The target was an STM4504/CBY_0614 family protein from Lachnospiraceae.

Target sequence: MKPALKLLFEEGFEGAEDEIRNAYERRRKGDNKNAILEAGKAFESTMKIICDKQGYAYDKNKDTAQKLITILENNGFYPSYMNAHLTSVRTTLETGLPVVRNKVAGHGQGNQIITIPDEYTDYALHLAATNILFLVRLYRNKKQNL

Starting minibinder sequence: SSDDSKKKLIKMARILAAINLNAMAAFAKETGPEWILEFIEDQLESFKKFLKKAGVKNADEIIEKMKKQVEEILS

Modelled complex:
Amino acid sequence: MKPALKLLFEEGFEGAEDEIRNAYERRRKGDNKNAILEAGKAFESTMKIICDKQGYAYDKNKDTAQKLITILENNGFYPSYMNAHLTSVRTTLETGLPVVRNKVAGHGQGNQIITIPDEYTDYALHLAATNILFLVRLYRNKKQNL
Amino acid sequence: SSDDSKKKLIKMARILAAINLNAMAAFAKETGPEWILEFIEDQLESFKKFLKKAGVKNADEIIEKMKKQVEEILS
């Protein structure tokens, strides 16, 4: 993931870079739940930063990843068929987090510790990092054509 | 219970991976940049690693089928 981190820094996506780095740190420590949560934050932050850079309107406090995917589509950042692609990335991350109530990490598991398999966590983190890189590359290409 | 959860997770991941790959292939076909093909190859390899680590016996067959679908879209 070194190429992804380099591009994020170069293109001014430091908040997303920090969160994806934290996701891999959590994974390395065996904290798969928080690793996936941080990857989801990085994915969401990437889309918010694109909105900021492109001048797309969104609610910084209320808009979630799914809303941001639609905002990018509606502003023409990518063709409409890419909505399903990015929604599937979000779904992959959320499938690993069966109960995350009120957007608070670790809360709402009740009395049962939910274990997320290592191989799923590794796949989900890689998927998130790759699609973050894809979005930033797409942003870079649009910037160059203007 | 645990086995059932793993089977559901693998099934969900297969459906979502197919959506991801097919959309990326359509985007690569439409726009043409070679760097998008790099993402497709990376996704295929990453999903193959997941299937093998998850104990899916026919992982190579699944990947070849997905690869053929991607190639058909690109052609």
């Amino acid at each position: 993931m070194k190429p992804a981190l380099k591009l994020l820094f170069e293109e001014g996506f430091e908040g997303a870079e920090d969160e994806i780095r934290n996701a891999y740190e959590r994974r390395r420590k065996g904290d798969n739940k928080n690793a996936i949560l941080e990857a989801g934050k990085a994915f969401e932050s990437t889309m918010k930063i694109i909105c900021d850079k492109q001048g797309y309107a969104y609610d910084k406090n209320k808009d979630t990843a799914q809303k941001l995917i639609t905002i990018l589509e509606n502003n023409g950042f990518y063709p409409s068929y890419m909505n399903a692609h990015l929604t599937s990335v979000r779904t992959t991350l959320e499938t690993g987090l069966p109960v995350v109530r009120n957007k608070v990490a670790g809360h709402g598991q009740g009395n049962q510790i939910i274990t997320i398999p290592d191989e799923y966590t590794d796949y989900a983190l890689h998927l998130a990092a790759t699609n973050i890189l894809f979005l930033v590359r797409l942003y870079r290409n649009k910037k160059q054509n203007l | 219970s645990s086995d059932d959860s793993k089977k559901k997770l693998i099934k969900m991941a297969r459906i979502l991976a197919a959506i991801n790959l097919n959309a990326m292939a359509a985007f690569a076909k439409e726009t043409g940049p070679e760097w998008i093909l790099e993402f497709i190859e990376d996704q295929l390899e990453s999903f193959k690693k997941f299937l093998k680590k998850a104990g899916v016996k026919n992982a190579d067959e699944i990947i070849e089928k997905m690869k053929k679908q991607v190639e058909e879209i690109l052609s």

Every structure and binding effect described here was predicted by computer, and none was measured.

The first variant combined the binder mutations Leu9Phe, Ala23Gly and Ala54Leu, and it scored below the starting design. Leu9, in the binder's first helix, had rested against the target's Thr95, Pro117 and Tyr120. Phenylalanine kept Tyr120 but traded the others for Leu97. Glycine removed the methyl group that had met target His85, while Leu54 moved against target Glu119. A poorer fit or glycine's weak helix propensity could have been responsible. The starting sequence remained the working design.

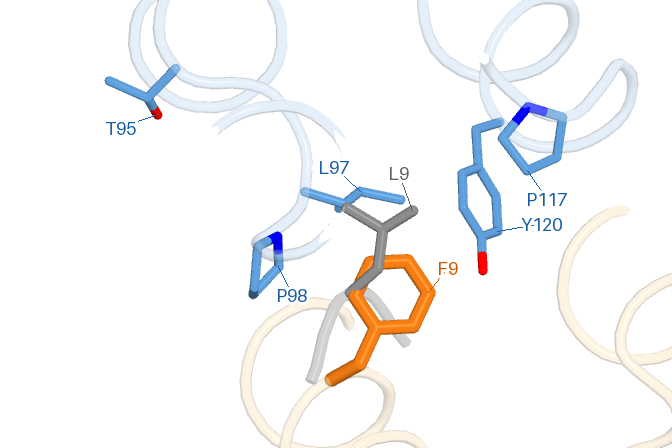
Leu9Phe near target Thr95, Pro117 and Tyr120, with the old side chain in gray, the new one in orange and target residues in blue. Here and below, any dashes link polar atoms that lie close in one sampled model; the discussion ignores those that don't recur across predictions.

With Met12Thr, Asp42Ser and Gln43Ser, the design scored about level, and the mutations were not kept. Binder positions 12 and 43 only grazed the target before and after. Asp42, in the second helix, had hydrogen-bonded to target His126 and Thr130, and serine retained the bond to His126. A small polar side chain there may have preserved enough of the interaction.

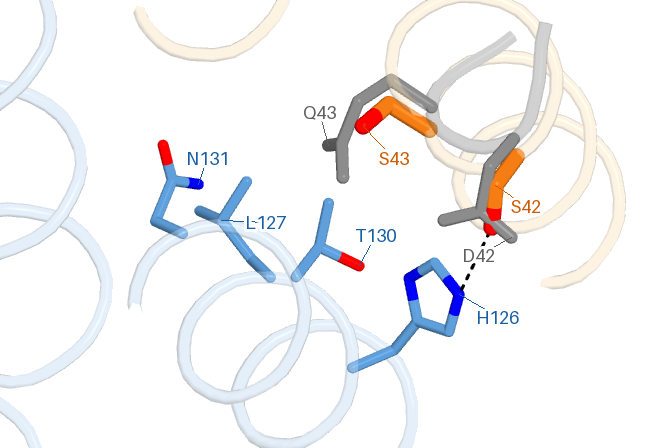
Asp42Ser and Gln43Ser with target His126, Leu127, Thr130 and Asn131.

Met24Gln on its own had a negative predicted effect. The methionine had lain against target His85 and Phe134, whereas glutamine reached only the histidine. The two side chains are similar in length, so the likely cost was putting a polar amide where a nonpolar thioether had covered an aromatic ring.

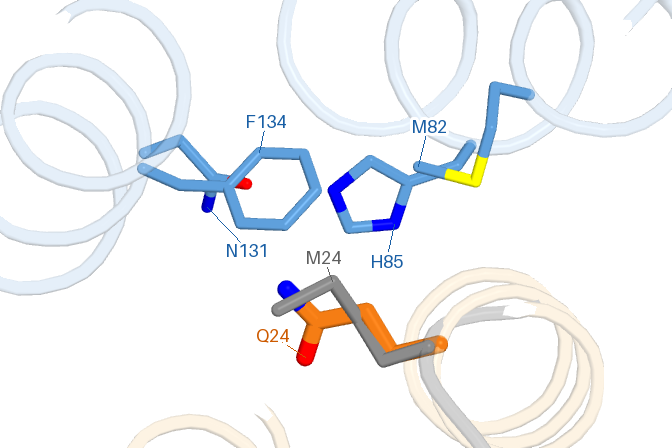
Met24Gln with target Met82, His85, Asn131 and Phe134.

A variant carrying Ile19Leu, Met24Tyr and Asp42His scored far below the working design. Binder residue 19 shifted from target Ala84 and Ser88 to His85. Tyr24 kept Phe134 and gained Met82 and a hydrogen bond to Asn131, but it left His85, as did the backbone hydrogen bond involving binder Asn20. His42 made neither of the aspartate's hydrogen bonds. The lost polar contacts may have outweighed the gains, though no single mutation could be blamed.

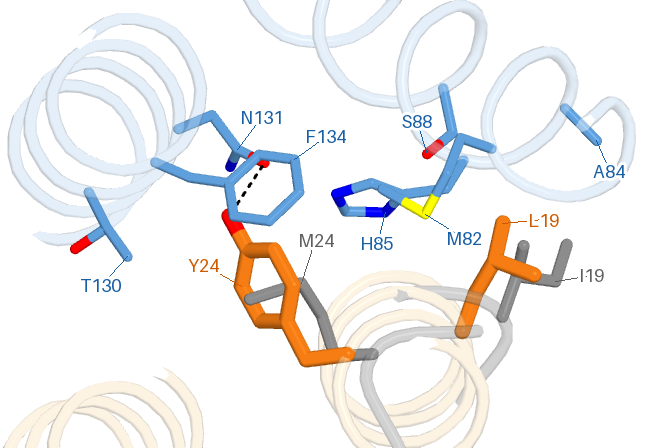
Met24Tyr and Ile19Leu with target Met82, Ala84, His85, Ser88, Asn131 and Phe134.

For Trp35Leu, Phe39Ile and Phe50Arg together, the predicted effect was strongly negative, and the binder could not be placed reliably on the target. Trp35 had covered target Phe134 and Arg137, Phe39 had touched those residues along with Thr130 and Leu133, and Phe50 had met Glu119, Tyr120 and Tyr123. Replacing all these rings at once probably stripped the second helix of much of its contact surface.

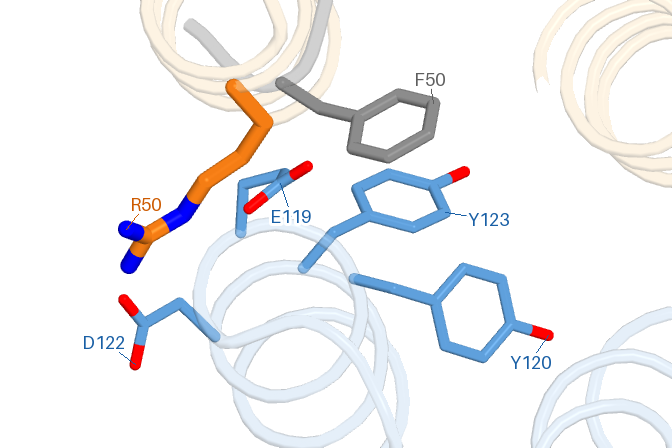
Phe50Arg, with the variant laid onto the earlier design's pose, beside target Glu119, Tyr120, Asp122 and Tyr123.

Leu16Lys, Gln43Ser and Ser46Gln put the score far below that of the working design. Leu16 had sat against target Ser88, Thr91 and Thr92, and lysine replaced that packing with a hydrogen bond to Thr91. Gln46 still touched target His126, but binder Leu9, Ile19 and Asp42 each gave up some packing. Since Gln43Ser had been tolerated in an earlier combination, the long side chains at 16 and 46 were the likelier suspects.

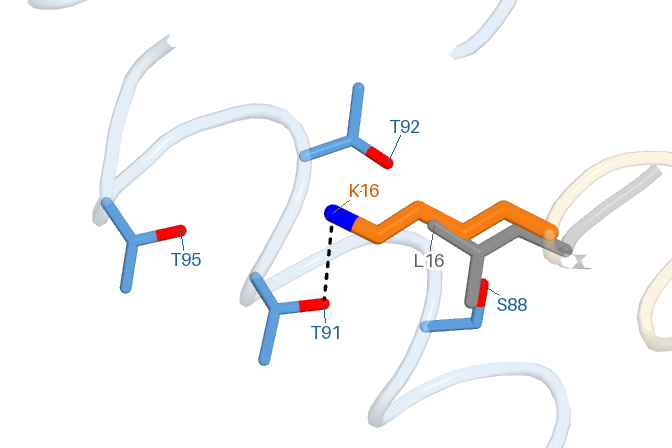
Leu16Lys with target Ser88, Thr91, Thr92 and Thr95.

The single mutation Trp35Asp scored far below the working design and left no trustworthy model of the complex. Aspartate might have seemed a natural partner for target Arg137, but tryptophan had offered a broad surface to both that arginine and Phe134. A short, charged group could not supply such a surface, which suggested that the site needed nonpolar bulk more than an opposite charge.

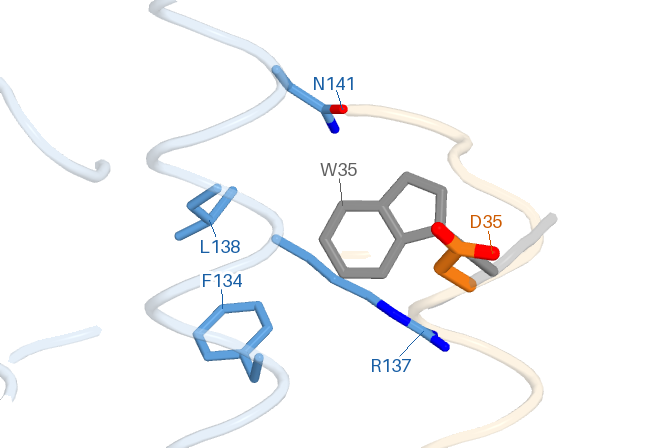
Trp35Asp with target Phe134, Arg137, Leu138 and Asn141.

Combining Trp35Phe, Phe50Leu and Ala54Leu gave a large negative predicted effect. Phe35 preserved the contacts with target Phe134 and Arg137 and added Leu138. At the other end of the helix, Leu50 kept Glu119 and Tyr123 but lost Tyr120, and Leu54 pressed against Glu119. The trouble may have lain at that end, through reduced coverage of the target's tyrosines or a greasy group beside a carboxylate.

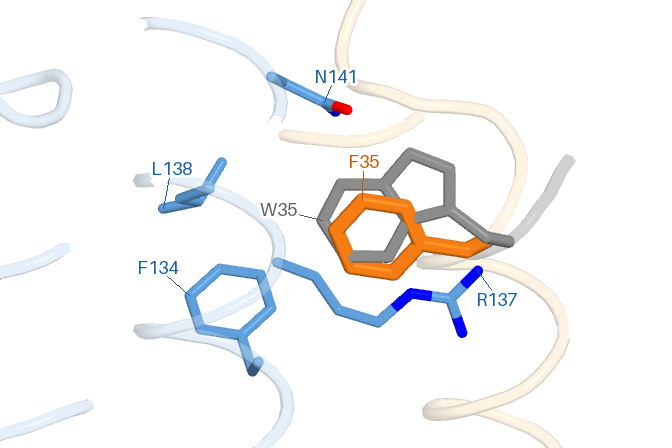
Trp35Phe with target Phe134, Arg137, Leu138 and Asn141.

Asp42Glu, tested alone, scored far below the working design. Glutamate still touched target His126 but made no hydrogen bond to it or to Thr130, although binder Gln43 picked up a bond to Thr130. The charge was unchanged, so the extra methylene probably carried the carboxylate out of position. This agreed with the earlier variants, in which short serine kept the His126 bond and bulkier histidine did not.

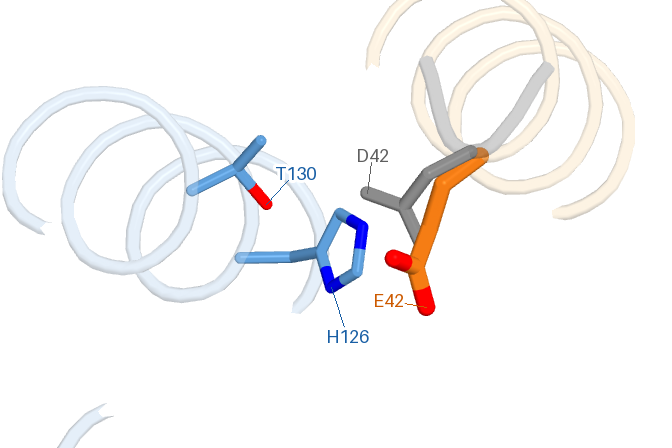
Asp42Glu with target His126 and Thr130.

The predicted effect of Lys53Trp was strongly negative. Lysine had lain along target Glu119, and tryptophan kept that contact while adding Pro117. However, the mutation removed a positive charge beside an acidic residue. Farther away, binder Asp42 lost its hydrogen bonds and Met24 lost target Phe134, hinting that the large ring had disturbed how the whole binder sat.

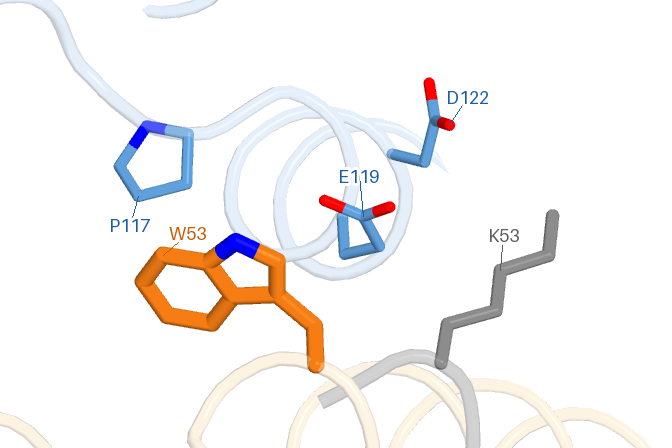
Lys53Trp with target Pro117, Glu119 and Asp122.

Ile36Leu scored below the working design. Isoleucine in this second-helix position had only brushed target Phe134, and leucine made fuller contact with it. Nothing else changed at the interface, so the contacts did not explain the decline.

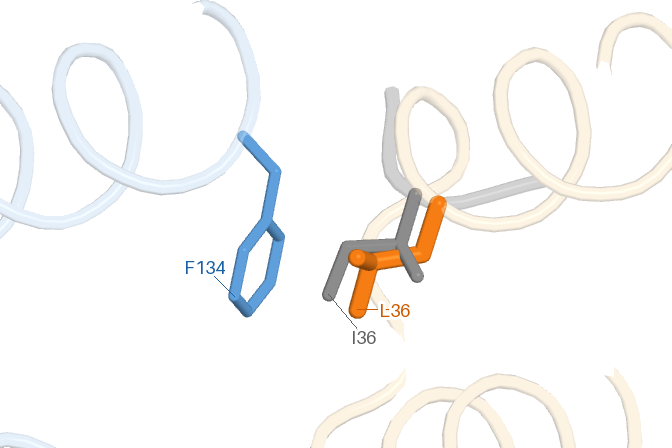
Ile36Leu beside target Phe134.

Leu16Phe, Glu30Met and Trp35Phe together had a roughly neutral predicted effect and were set aside. Phe16 kept target Ser88 and Thr91 but not Thr92, and Met30 gave up the glutamate's hydrogen bond to Tyr81. Phe35 touched Phe134, Arg137, Leu138 and Asn141, while binder Glu38 formed a salt bridge with Arg137. Gains and losses may have cancelled. Phenylalanine could evidently be tolerated at 35, which pointed to Phe50Leu or Ala54Leu as the problem in the earlier combination.

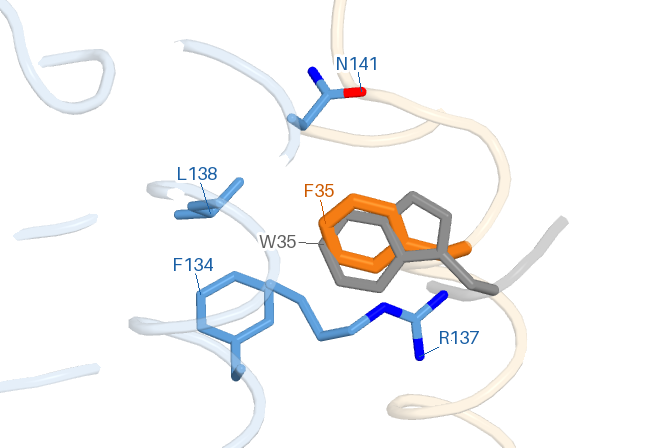
Trp35Phe with target Phe134, Arg137, Leu138 and Asn141.

Leu16Asn scored above the working design and was carried forward. Where leucine had touched target Ser88, Thr91 and Thr92, asparagine touched only Ser88, so the reduced contact did not itself account for the gain. This patch was lined with hydroxyl groups, and a compact, neutral amide plausibly suited it better than leucine, bulky phenylalanine or long, charged lysine.

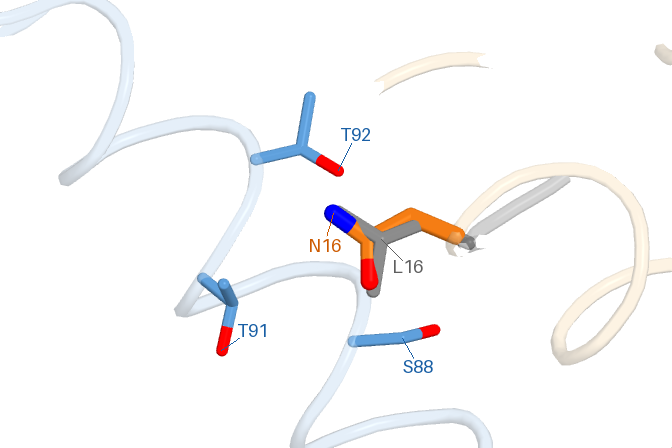
Leu16Asn with target Ser88, Thr91 and Thr92.

On the Asn16 background, Phe27Tyr scored about the same as the working design and was not adopted. Phe27, in the first helix, lay against target Pro79, Tyr81, Met82 and Phe134. Tyrosine kept all of these and reached Leu138. Its hydroxyl seemed to fit but found no hydrogen-bonding partner on the target.

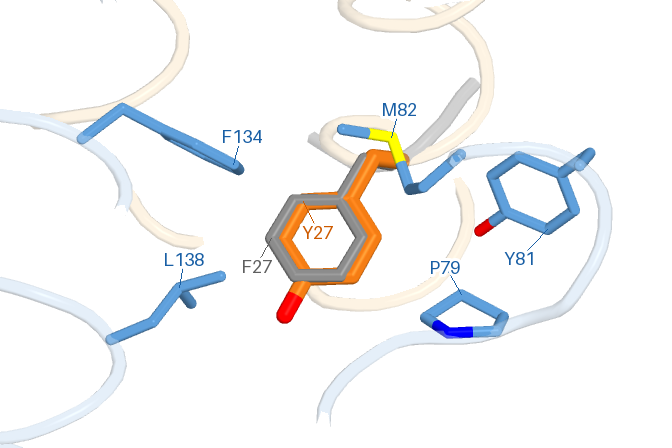
Phe27Tyr with target Pro79, Tyr81, Met82, Phe134 and Leu138.

Phe27Leu made no appreciable predicted difference, so phenylalanine stayed. Leucine touched the same target residues, Pro79, Tyr81, Met82 and Phe134, and binder Asn16 gained a hydrogen bond to Thr92. Together with the tyrosine result, this suggested that the site wanted a sizeable hydrophobic group without requiring a ring.

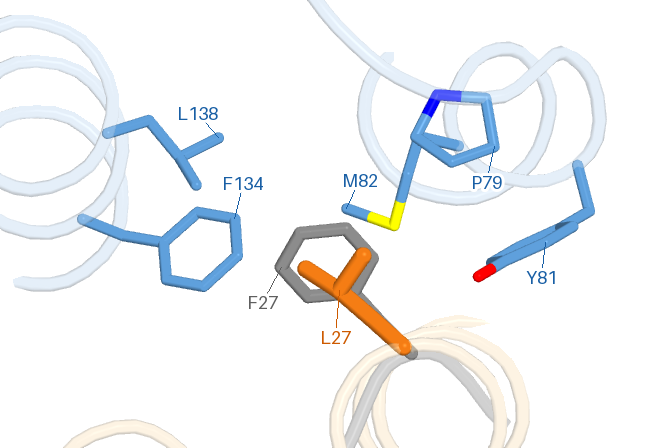
Phe27Leu with target Pro79, Tyr81, Met82, Phe134 and Leu138.

The predicted effect of Ala17Leu, Ile19Thr and Lys53Arg was positive, and all three entered the working design. Residue 17 only skimmed target Tyr123 in either form, and Thr19 kept Ala84 while releasing Ser88. Arg53 stayed against Glu119 and added a salt bridge to Asp122, despite approaching the target's like-charged Arg27. Binder Asn20 and Gln43 also gained hydrogen bonds, to target His85 and Asn131 respectively. The salt bridge was an attractive explanation, but no variant isolated it.

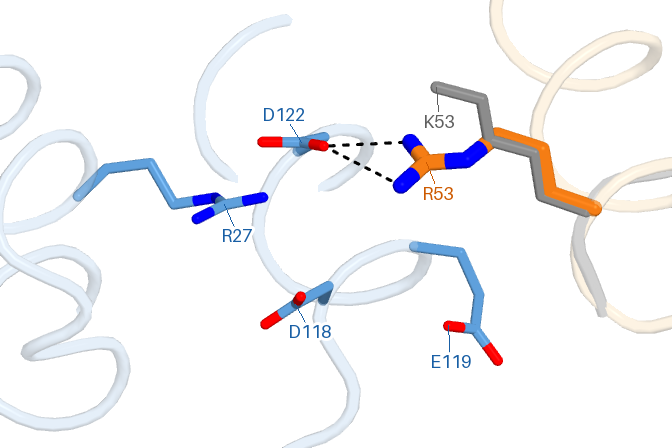
Lys53Arg with target Arg27, Asp118, Glu119 and Asp122.

The best design overall therefore carried Leu16Asn, Ala17Leu, Ile19Thr and Lys53Arg. It scored far above the starting design, and its interface was predicted with confidence.

Final minibinder sequence: SSDDSKKKLIKMARINLATNLNAMAAFAKETGPEWILEFIEDQLESFKKFLKRAGVKNADEIIEKMKKQVEEILS

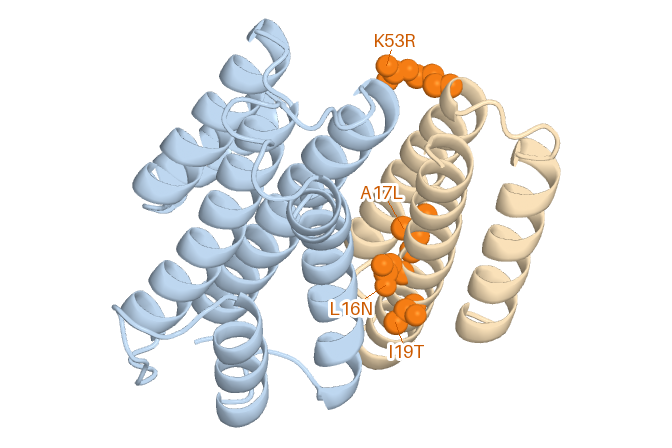
The whole final complex, with the target in pale blue, the binder in pale orange and the side chains that differ from the start as orange spheres.

Taken together, the predictions favored a binder that covered the target's surface around Phe134 with nonpolar side chains. That meant tryptophan or possibly phenylalanine at binder position 35, methionine at 24, and a sizeable hydrophobic residue at 27, where phenylalanine, tyrosine and leucine were interchangeable. Phe39 completed this patch, while Phe50 and Leu9 covered the region around target Tyr120, although these positions were changed only in combinations.

At the polar sites, the predictions favored side chains of the right length and charge. These were asparagine at binder position 16 beside target Ser88 and Thr91, short aspartate at 42 for His126 and Thr130, and lysine or arginine at 53 near Glu119 and Asp122. Binder Asn20, never mutated, supplied hydrogen bonds to target His85.

The predictions argued against aspartate at binder position 35, glutamine at 24, a longer side chain at 42, tryptophan at 53 and leucine at 36. Leucine at 54 appeared only in variants that scored lower. Extra contact alone was a poor guide, since the favored designs matched each side chain's size and polarity to its own part of the target.